Antibody Fv mutants against a plasmid stabilisation system protein

The target is a plasmid stabilisation system protein from Flavobacteriales: MEVRWTEEAAKKLEDNLDFWIEKNKSNEYSLKIIQQVELVEKAISENPYFLANYIKSLNLYKRNFFNGKFSLLYEVIEEQGLIYIKLFRSNREKPID

The starting Fv, with each chain numbered sequentially: VH: QVQLQESGPGLVKPSETLSLTCTVSGFSVKGQNWHWVRQAPGKGLEWLGVISSSRKTTYNTPFTSRLTISVDTSKNQFSLKLSSVTAADTAVYYCARELNFYFDHWGQGTLVTVSS VL: EIVLTQSPDFQSVTPKEKVTITCRASQSVGLRLHWYQQKPDQSPKLLIKHINMLESGIPSRFSGSGSGTDFTLTINSLEAEDAATYYCQQYRNNRYTFGQGTKLEIK

Here is the predicted structure of the unmutated complex.
């Protein structure tokens, strides 16, 4: 299935990457984050239901990745073969340097 | 598999409107960010603008008064109109898909010549 | 507006050489620095995304590095098919910009 990002979700990811670059004065952690995003994005595209929790009140699936540090929340539109990333979020766990 | 194909007139007269269409196949034009990029002969790539999944448009500053990008979901297409063209608008025009702030799919490009 | 300046504009290269192309941004672009290859009479092709992440199907002789405002594309052991023009691209503040390009030709 094809994975797409809303503008809001893409902006949240961008802001998170920029935050860690500024905090650490280094792009190393942010590079790890974006690499993990691409791995989980590929996994979701292959099977959007695997390792995901359905949130009925939002009609969204939630997938944790990067050792539980982050989540994607997404809608599955099966009739169009589309998966829509609606939210990228940090789960408030502190990263390990 | 996403595939993009530009179409439209190859020759446009000065002061007229350049009009191009990008046909998207392999999936829906809805819900993605679609761009136009051009390249004058022997020159580099120039970003023109985007229409977002929410139908918001953003145009590169030199083009804000002349450029319109739109989507036709019934035909699975998006389009470019550039008004008041001059010889400086002669270029190969590409349509492209954005994924995470980069362009992962490009059309083949179509040359548009502005000439009297 | 963020300006990307590539160096060199043109380079004549020998097969098997290591080639380095630089891209300098007028402001920091975070990780939003990407590289494209454009062969003669072809559309651009994505090579590297987010500074150093190789796109699927791209040979491992290509690599990227850099941070902040200074970025590098490296071709280890150039092949004849690598004769092309190379562009860096950034996104910031709702604007997408390209470098002016670096043309590689085979000697």
């Amino acid at each position: 299935m094809e994975v797409r990002w809303t503008e809001e979700a893409a902006k949240k990811l961008e802001d998170n990457l920029d935050f860690w670059i500024e905090k650490n004065k280094s792009n190393e952690y942010s590079l790890k984050i974006i690499q993990q995003v691409e791995l989980v994005e590929k996994a979701i595209s292959e099977n959007p239901y695997f390792l995901a929790n359905y949130i009925k009140s939002l009609n969204l699936y939630k997938r944790n990745f990067f050792n539980g540090k982050f989540s994607l929340l997404y809608e599955v539109i099966e009739e169009q073969g589309l998966i829509y990333i609606k939210l990228f979020r940090s789960n408030r766990e502190k990263p390990i340097d | 598999q996403v595939q993009l194909q530009e179409s439209g007139p190859g020759l446009v007269k000065p002061s007229e409107t350049l009009s191009l269409t990008c046909t998207v196949s392999g999936f829906s034009v809805k819900g993605q960010n679609w761009h136009w990029v051009r390249q004058a002969p022997g020159k580099g790539l120039e970003w023109l603008g985007v229409i977002s999944s929410s139908r918001k448009t953003t145009y590169n500053t030199p083009f804000t008064s002349r450029l319109t990008i739109s989507v036709d979901t019934s035909k699975n297409q998006f389009s470019l109109k550039l008004s008041s063209v001059t010889a400086a608008d002669t270029a190969v025009y590409y349509c492209a898909r954005e994924l995470n702030f980069y362009f992962d799919h490009w059309g083949q490009g179509t040359l548009v010549t502005v000439s009297s | 507006e963020i300006v990307l300046t590539q160096s060199p504009d043109f380079q004549s290269v020998t097969p098997k050489e290591k080639v380095t192309i630089t891209c300098r941004a007028s402001q920091s672009v975070g990780l939003r620095l990407h590289w494209y290859q454009q062969k003669p009479d072809q559309s651009p092709k994505l090579l590297i995304k987010h500074i150093n992440m190789l796109e699927s199907g791209i040979p491992s002789r290509f690599s990227g590095s850099g941070s902040g405002t200074d970025f590098t594309l490296t071709i280890n052991s150039l092949e004849a098919e690598d004769a092309a023009t190379y562009y860096c691209q950034q996104y910031r503040n709702n604007r997408y910009t390209f470098g002016q390009g670096t043309k590689l030709e085979i000697k």

All structures and binding outcomes here are computational estimates, and none has been measured.

1. What do heavy Asn100His and heavy Phe101Trp do to the starting design? Prediction: The mutant outperforms it by a wide margin in silico and becomes the running best. In CDR-H3, Asn100 only grazes target Trp5, whereas histidine packs against Trp5 and Glu41 and hydrogen-bonds to the latter. Phe101 rests on target Ala10 and Glu14, while the larger tryptophan covers Leu13, Glu14 and Leu17. Heavy Tyr102 also gains a hydrogen bond to target Glu38, though CDR-H1 loses some contact. Fuller coverage of hydrophobic surface probably helps, but the two edits share the credit.

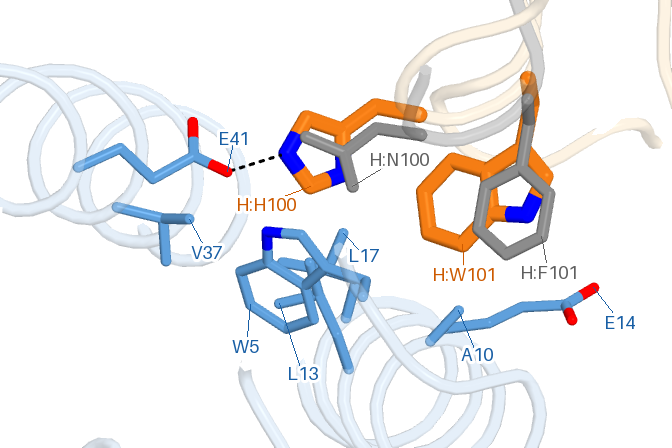
Heavy Asn100His and Phe101Trp near target Trp5, Leu13, Glu14, Leu17 and Glu41, with old side chains gray, new ones orange and target residues blue. These views use one predicted model apiece and draw its polar contacts as dashes; the text goes by what most predictions agree on, which may be fewer bonds.

2. How does heavy Trp101Phe fare with light Met53Gln? Prediction: In silico, the pair greatly underperforms the running best. Phenylalanine keeps target Glu14 but lets go of Leu13 and Leu17. In CDR-L2, Met53 lies across target Ile34, Gln35 and Glu38, while the more polar glutamine meets only Gln35. Both edits give up hydrophobic packing, and either could account for the drop.

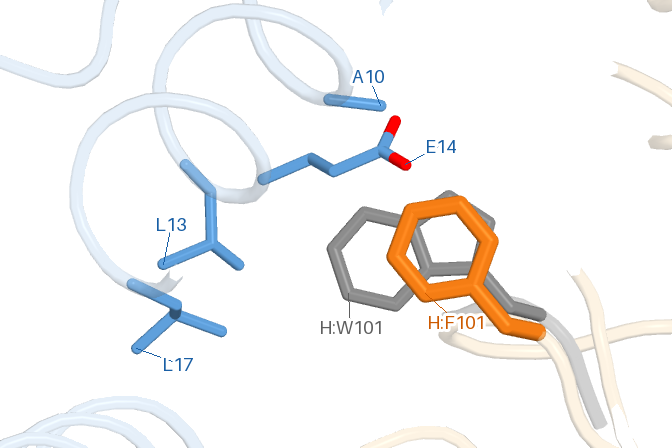
Heavy Trp101Phe beside target Ala10, Leu13, Glu14 and Leu17.

3. What if heavy Trp101Phe comes with light Leu31Val? Prediction: This mutant underperforms heavily in silico. Heavy position 101 again loses target Leu13 and Leu17. Light Leu31, in CDR-L1, spans target Leu17, Ile21, Asn27, Ser30 and Leu31, of which the shorter valine keeps only Asn27 and Leu31. Neither edited residue now covers target Leu17, which suggests an underfilled hydrophobic patch.

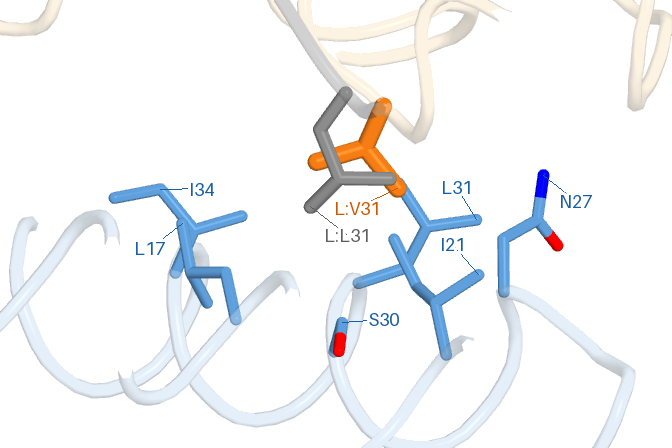
Light Leu31Val among target Leu17, Ile21, Asn27, Ser30 and Leu31.

4. And heavy Trp101Phe with light Leu31Ile? Prediction: It underperforms in silico, though less severely than the valine mutant. Phenylalanine is again left with target Glu14 alone. Isoleucine, the same size as leucine, trades target Ile21 for Ile34 and retains Leu17 and Ser30, which may soften the loss. Trp101Phe is common to mutants 2 to 4, pointing to a role for the tryptophan without isolating it.

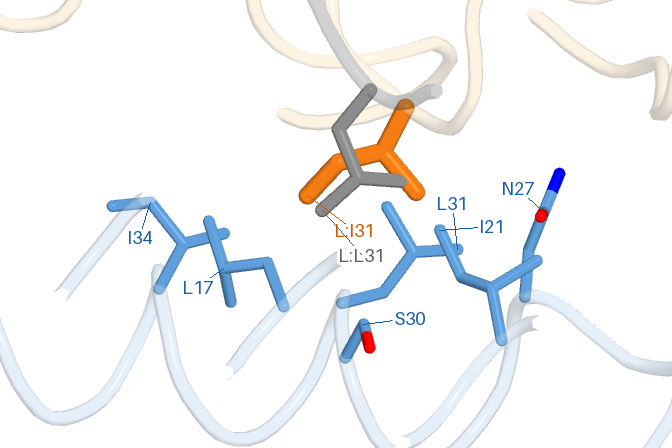
Light Leu31Ile among target Leu17, Ile21, Ser30, Leu31 and Ile34.

5. What is the effect of heavy Ser53Lys? Prediction: The mutant roughly matches the running best in silico and is not kept. Ser53 in CDR-H2 lightly brushes target Trp5 and Glu7, and the long lysine packs along Trp5, Thr6 and Glu7 without forming a salt bridge. Some light-chain packing disappears at the same time, perhaps offsetting the added contact.

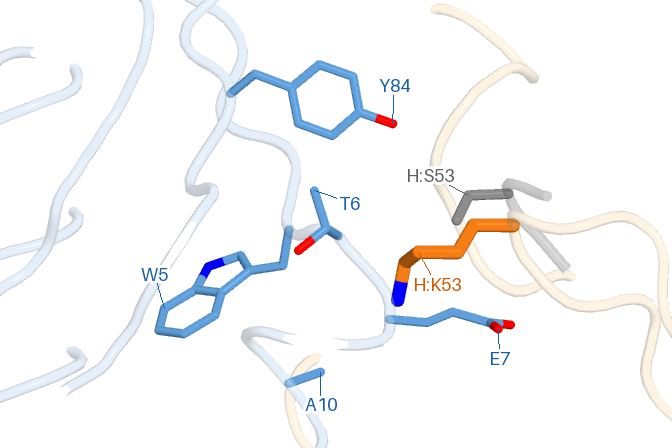
Heavy Ser53Lys next to target Trp5, Thr6 and Glu7.

6. How does light His50Val compare? Prediction: It underperforms by a large margin in silico. Both side chains at this CDR-L2 position touch target Ile34, so the differences lie with the neighbours. Light Lys49, Asn52 and Met53 lose their packing against target Glu38, Leu31 and Ile34, respectively. The histidine ring may hold this stretch against the helix in a way that a small, branched valine cannot.

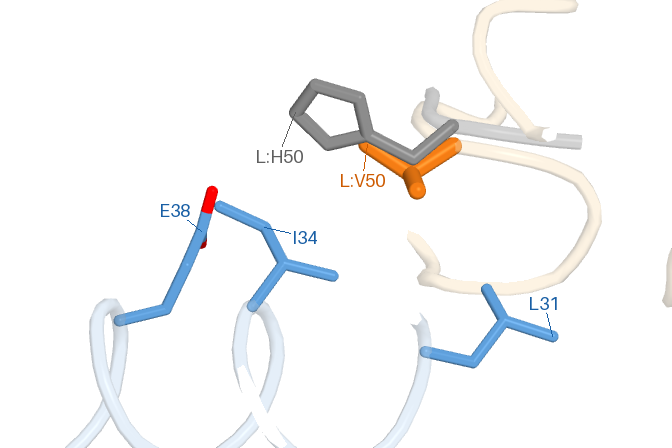
Light His50Val with target Leu31, Ile34 and Glu38.

7. What follows from heavy Phe27Asn and heavy Gly31Arg? Prediction: The result is about level in silico, and the running best stands. In CDR-H1, position 27 swaps packing against target Glu2 for a hydrogen bond to it. Gly31 has only faint contact with target Arg4 and Tyr84, whereas arginine leans on Leu82. These target strands seem to accept quite different side chains, although opposing effects could be cancelling.

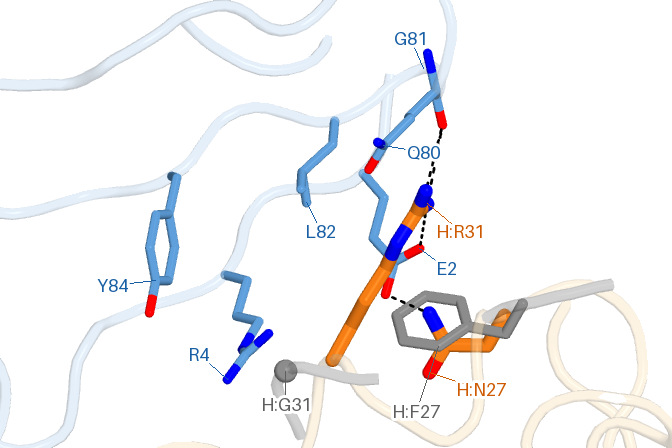
Heavy Phe27Asn and Gly31Arg near target Glu2, Arg4, Leu82 and Tyr84.

8. What does heavy Tyr102Val do? Prediction: In silico, it underperforms the running best. This CDR-H3 tyrosine hydrogen-bonds to target Glu38, while valine, short and nonpolar, finds no lasting contact. Light Lys49 also stops packing against that glutamate, and light Asn52 against target Leu31. The position appears to need both reach and a hydrogen-bonding tip.

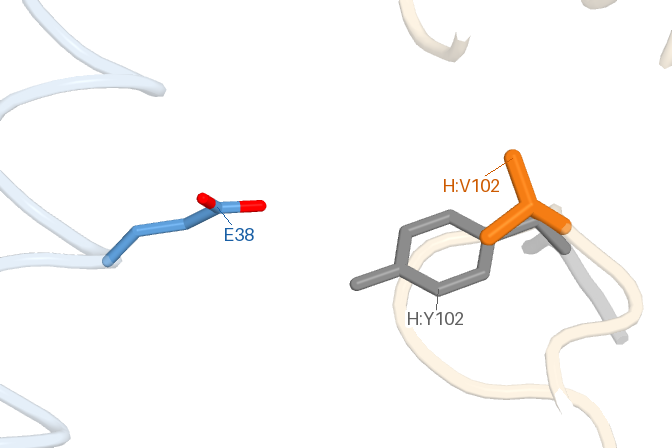
Heavy Tyr102Val beside target Glu38.

9. How does heavy Arg97Asn fare? Prediction: The mutant far outperforms the running best in silico, and the edit is carried forward. Arg97 in CDR-H3 forms a salt bridge with target Glu2 in the starting design, but has no stable target partner after the edits of mutant 1. Asparagine itself merely skims target Arg4. Elsewhere, heavy Val2 gains packing against target Glu2, and heavy Gly31 and Ser53 gain hydrogen bonds to target Tyr84 and Glu7, while heavy Ser28 and Lys30 lose backbone bonds to target Arg4. Removing a bulky positive side chain near that arginine plausibly lets the heavy chain settle differently.

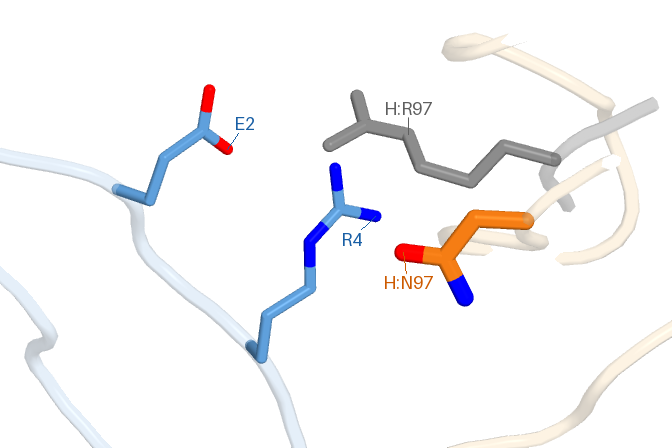
Heavy Arg97Asn with target Glu2 and Arg4.

10. What happens with heavy Lys56Arg? Prediction: Little changes in silico, so the lysine stays. It has no persistent target contact from its place in CDR-H2, and arginine only just reaches target Glu7. A swap that preserves charge at the rim of the interface probably has little to act on.

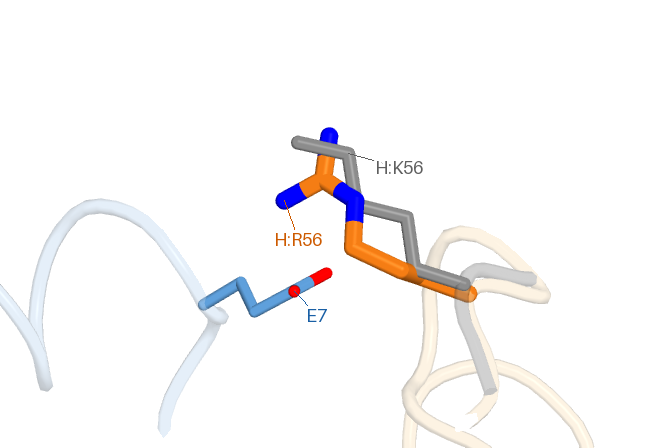
Heavy Lys56Arg near target Glu7.

11. Where does light Tyr91Gly rank? Prediction: It underperforms the running best in silico. Tyr91 in CDR-L3 both packs against target Glu14 and hydrogen-bonds to it, and glycine does neither. Heavy-chain contacts shift too, with hydrogen bonds to target Glu7 lost and contact with Gln80 gained. Removing the ring may leave a gap that changes how the Fv sits.

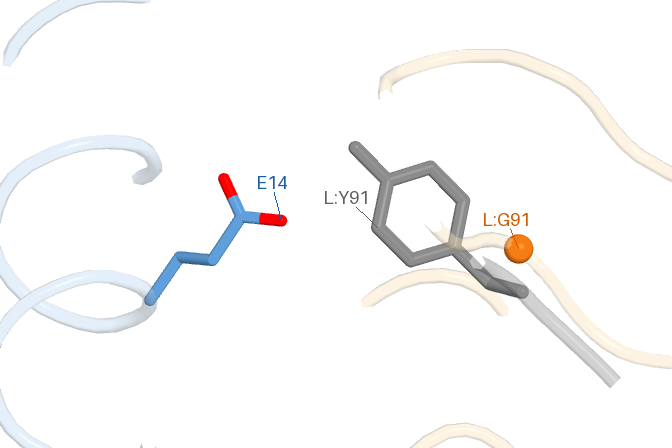
Light Tyr91Gly beside target Glu14.

12. What comes of heavy Leu99Met with heavy Asp104Trp? Prediction: This CDR-H3 pair underperforms sharply in silico. Position 99 has only glancing contacts either way, with target Val3, Arg4 and Trp5 before and Val3 and Glu41 after. Asp104 forms a salt bridge with target Arg4, despite lying near the like-charged Glu2, whereas tryptophan holds on to nothing. The lost charge pair is a likely cause, but the methionine and the rearranged hydrogen bonds of CDR-H1 and CDR-H2 may contribute.

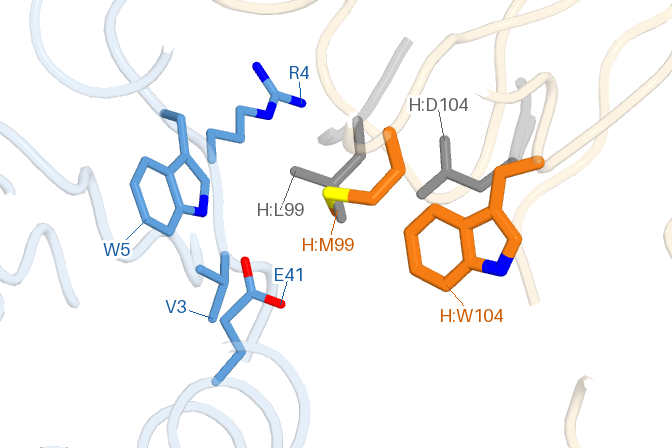
Heavy Leu99Met and Asp104Trp with target Val3, Arg4, Trp5 and Glu41.

13. How do heavy Phe27Leu and heavy Ser53Asp compare? Prediction: They run about even with the running best in silico, and neither is kept. Leucine preserves the packing against target Arg4 and adds Leu82. Ser53 hydrogen-bonds to target Glu7; aspartate packs against that residue and bonds to its backbone, but brings negative charges together. Gains and costs may balance. Light Tyr91 also loses its contacts with target Glu14, hinting that its value goes beyond those contacts.

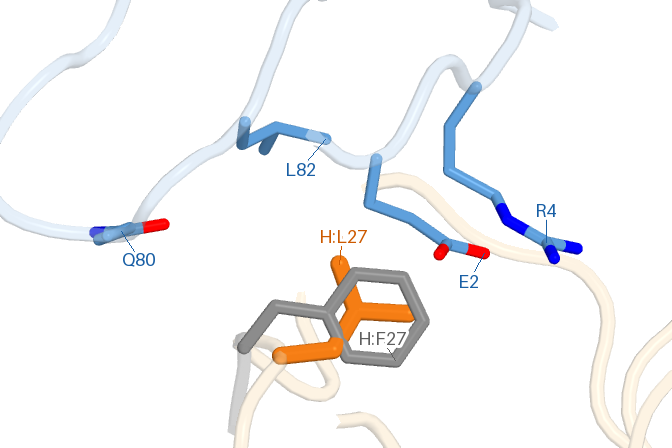
Heavy Phe27Leu near target Glu2, Arg4, Gln80 and Leu82.

14. What about heavy Ser28Met with light Tyr91Leu? Prediction: The combination underperforms in silico. Methionine in CDR-H1 turns a marginal contact with target Gln80 into packing. Leucine loses the tyrosine's hydrogen bond and packing at target Glu14, although light Arg32 gains a salt bridge there. Taken with mutant 11, this suggests that aliphatic bulk cannot stand in for the tyrosine, though the methionine's effect is not separated.

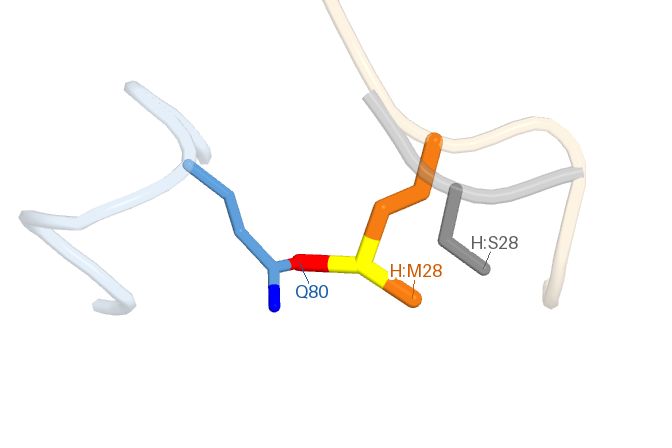
Heavy Ser28Met beside target Gln80.

15. What do light Leu31Ile and light Arg32Tyr do together? Prediction: The mutant outperforms the running best in silico, and both CDR-L1 edits are carried forward. Isoleucine keeps target Leu17, Ile21, Ser30 and Leu31 and adds Asn27 and Ile34. Tyrosine retains the arginine's hydrogen bond to the backbone of target Glu14, and replaces its salt bridge to Asp18 with a hydrogen bond and packing. Light Arg92 now pairs with target Asp18, so the gain may come from broader packing that still leaves the acid a positive partner. Neither edit is tested alone.

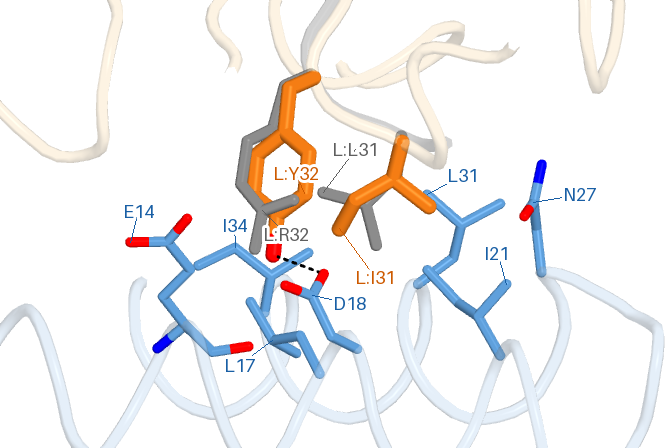
Light Leu31Ile and Arg32Tyr with target Glu14, Leu17, Asp18, Ile21, Asn27 and Ile34.

16. How does heavy His105Tyr fare with light Gly30Leu? Prediction: In silico it is a near tie, leaving the running best unchanged. His105 in CDR-H3 hydrogen-bonds to target Glu2 and Arg4, while tyrosine bonds to and packs against Glu2 alone. In CDR-L1, Gly30 scarcely meets target Ile21 and Asn27, and leucine rests on Asp18 and Ile21. Light Ile31 meanwhile loses target Leu17, so the mutant seems to exchange contacts of similar worth.

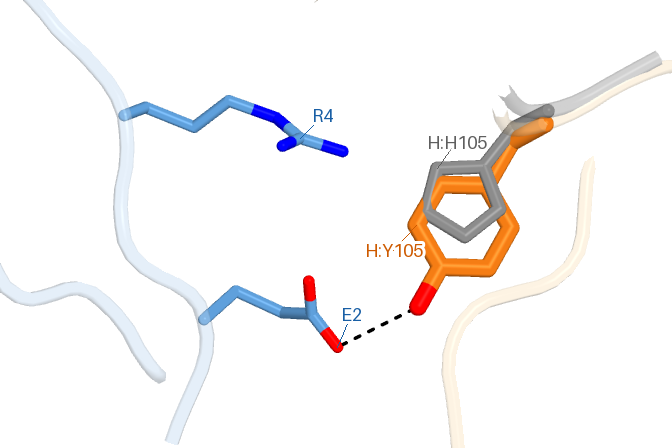
Heavy His105Tyr next to target Glu2 and Arg4.

17. What is the effect of heavy Gly31Phe with light Arg92Lys? Prediction: The mutant is on a par with the running best in silico and is not adopted. Phenylalanine replaces the glycine's backbone hydrogen bond to target Tyr84 with packing across Ile77, Gln80, Leu82 and Tyr84. In CDR-L3, lysine keeps the arginine's charge but loses its salt bridges to target Glu14 and Asp18. A gain may be masking a loss, or both edits may matter little.

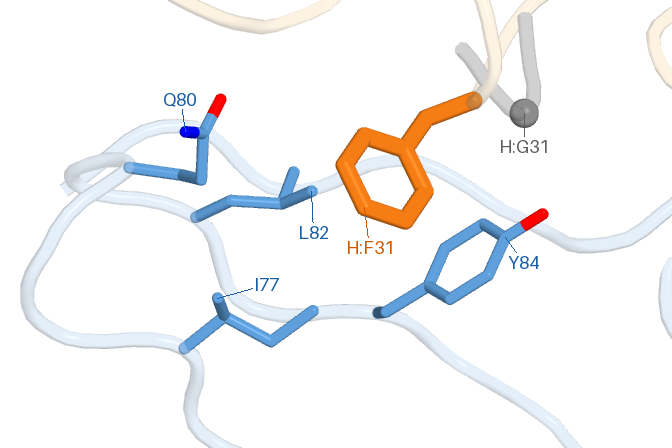
Heavy Gly31Phe among target Ile77, Gln80, Leu82 and Tyr84.

The best design overall is mutant 15, which carries heavy Arg97Asn, Asn100His and Phe101Trp with light Leu31Ile and Arg32Tyr. It far outperforms the starting design in silico, and its interface is predicted with confidence.

Its sequence: VH: QVQLQESGPGLVKPSETLSLTCTVSGFSVKGQNWHWVRQAPGKGLEWLGVISSSRKTTYNTPFTSRLTISVDTSKNQFSLKLSSVTAADTAVYYCANELHWYFDHWGQGTLVTVSS VL: EIVLTQSPDFQSVTPKEKVTITCRASQSVGIYLHWYQQKPDQSPKLLIKHINMLESGIPSRFSGSGSGTDFTLTINSLEAEDAATYYCQQYRNNRYTFGQGTKLEIK

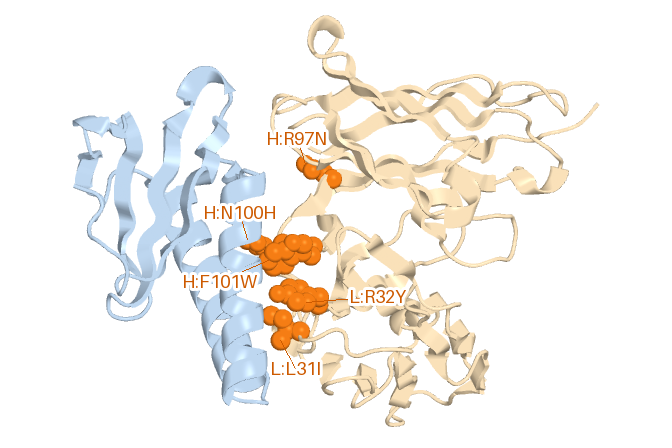
The whole final complex, with the target pale blue, the binder pale orange and side chains that differ from the start as orange spheres.

What does this target want from a binder? The predictions favor large side chains over its helices, with polar partners for the surrounding acids. In the heavy chain, that means His100 at target Trp5 and Glu41, Trp101 across target Leu13, Glu14 and Leu17, and Tyr102 reaching target Glu38. In the light chain, they favor isoleucine or leucine at 31 on the patch around target Leu17 and Ile21, His50 and Met53 at target Ile34, and tyrosines at 32 and 91 by target Asp18 and Glu14. Near target Arg4, they favor a small neutral residue at heavy 97 and an acid at heavy 104. Single edits support the choices at heavy 97 and 102 and light 50 and 91; the rest are inferred from pairs.

The changes to avoid, for predicted binding, are shrinking the rings at heavy 101 and 102 or light 50 and 91, and placing arginine at heavy 97. Shortening light 31, making light 53 polar and replacing heavy Asp104 with a bulky neutral residue also look unfavorable. Heavy 27, 31, 53, 56 and 105 and light 30 and 92 tolerate the edits tried, but extra contact at such positions brings no clear computed gain.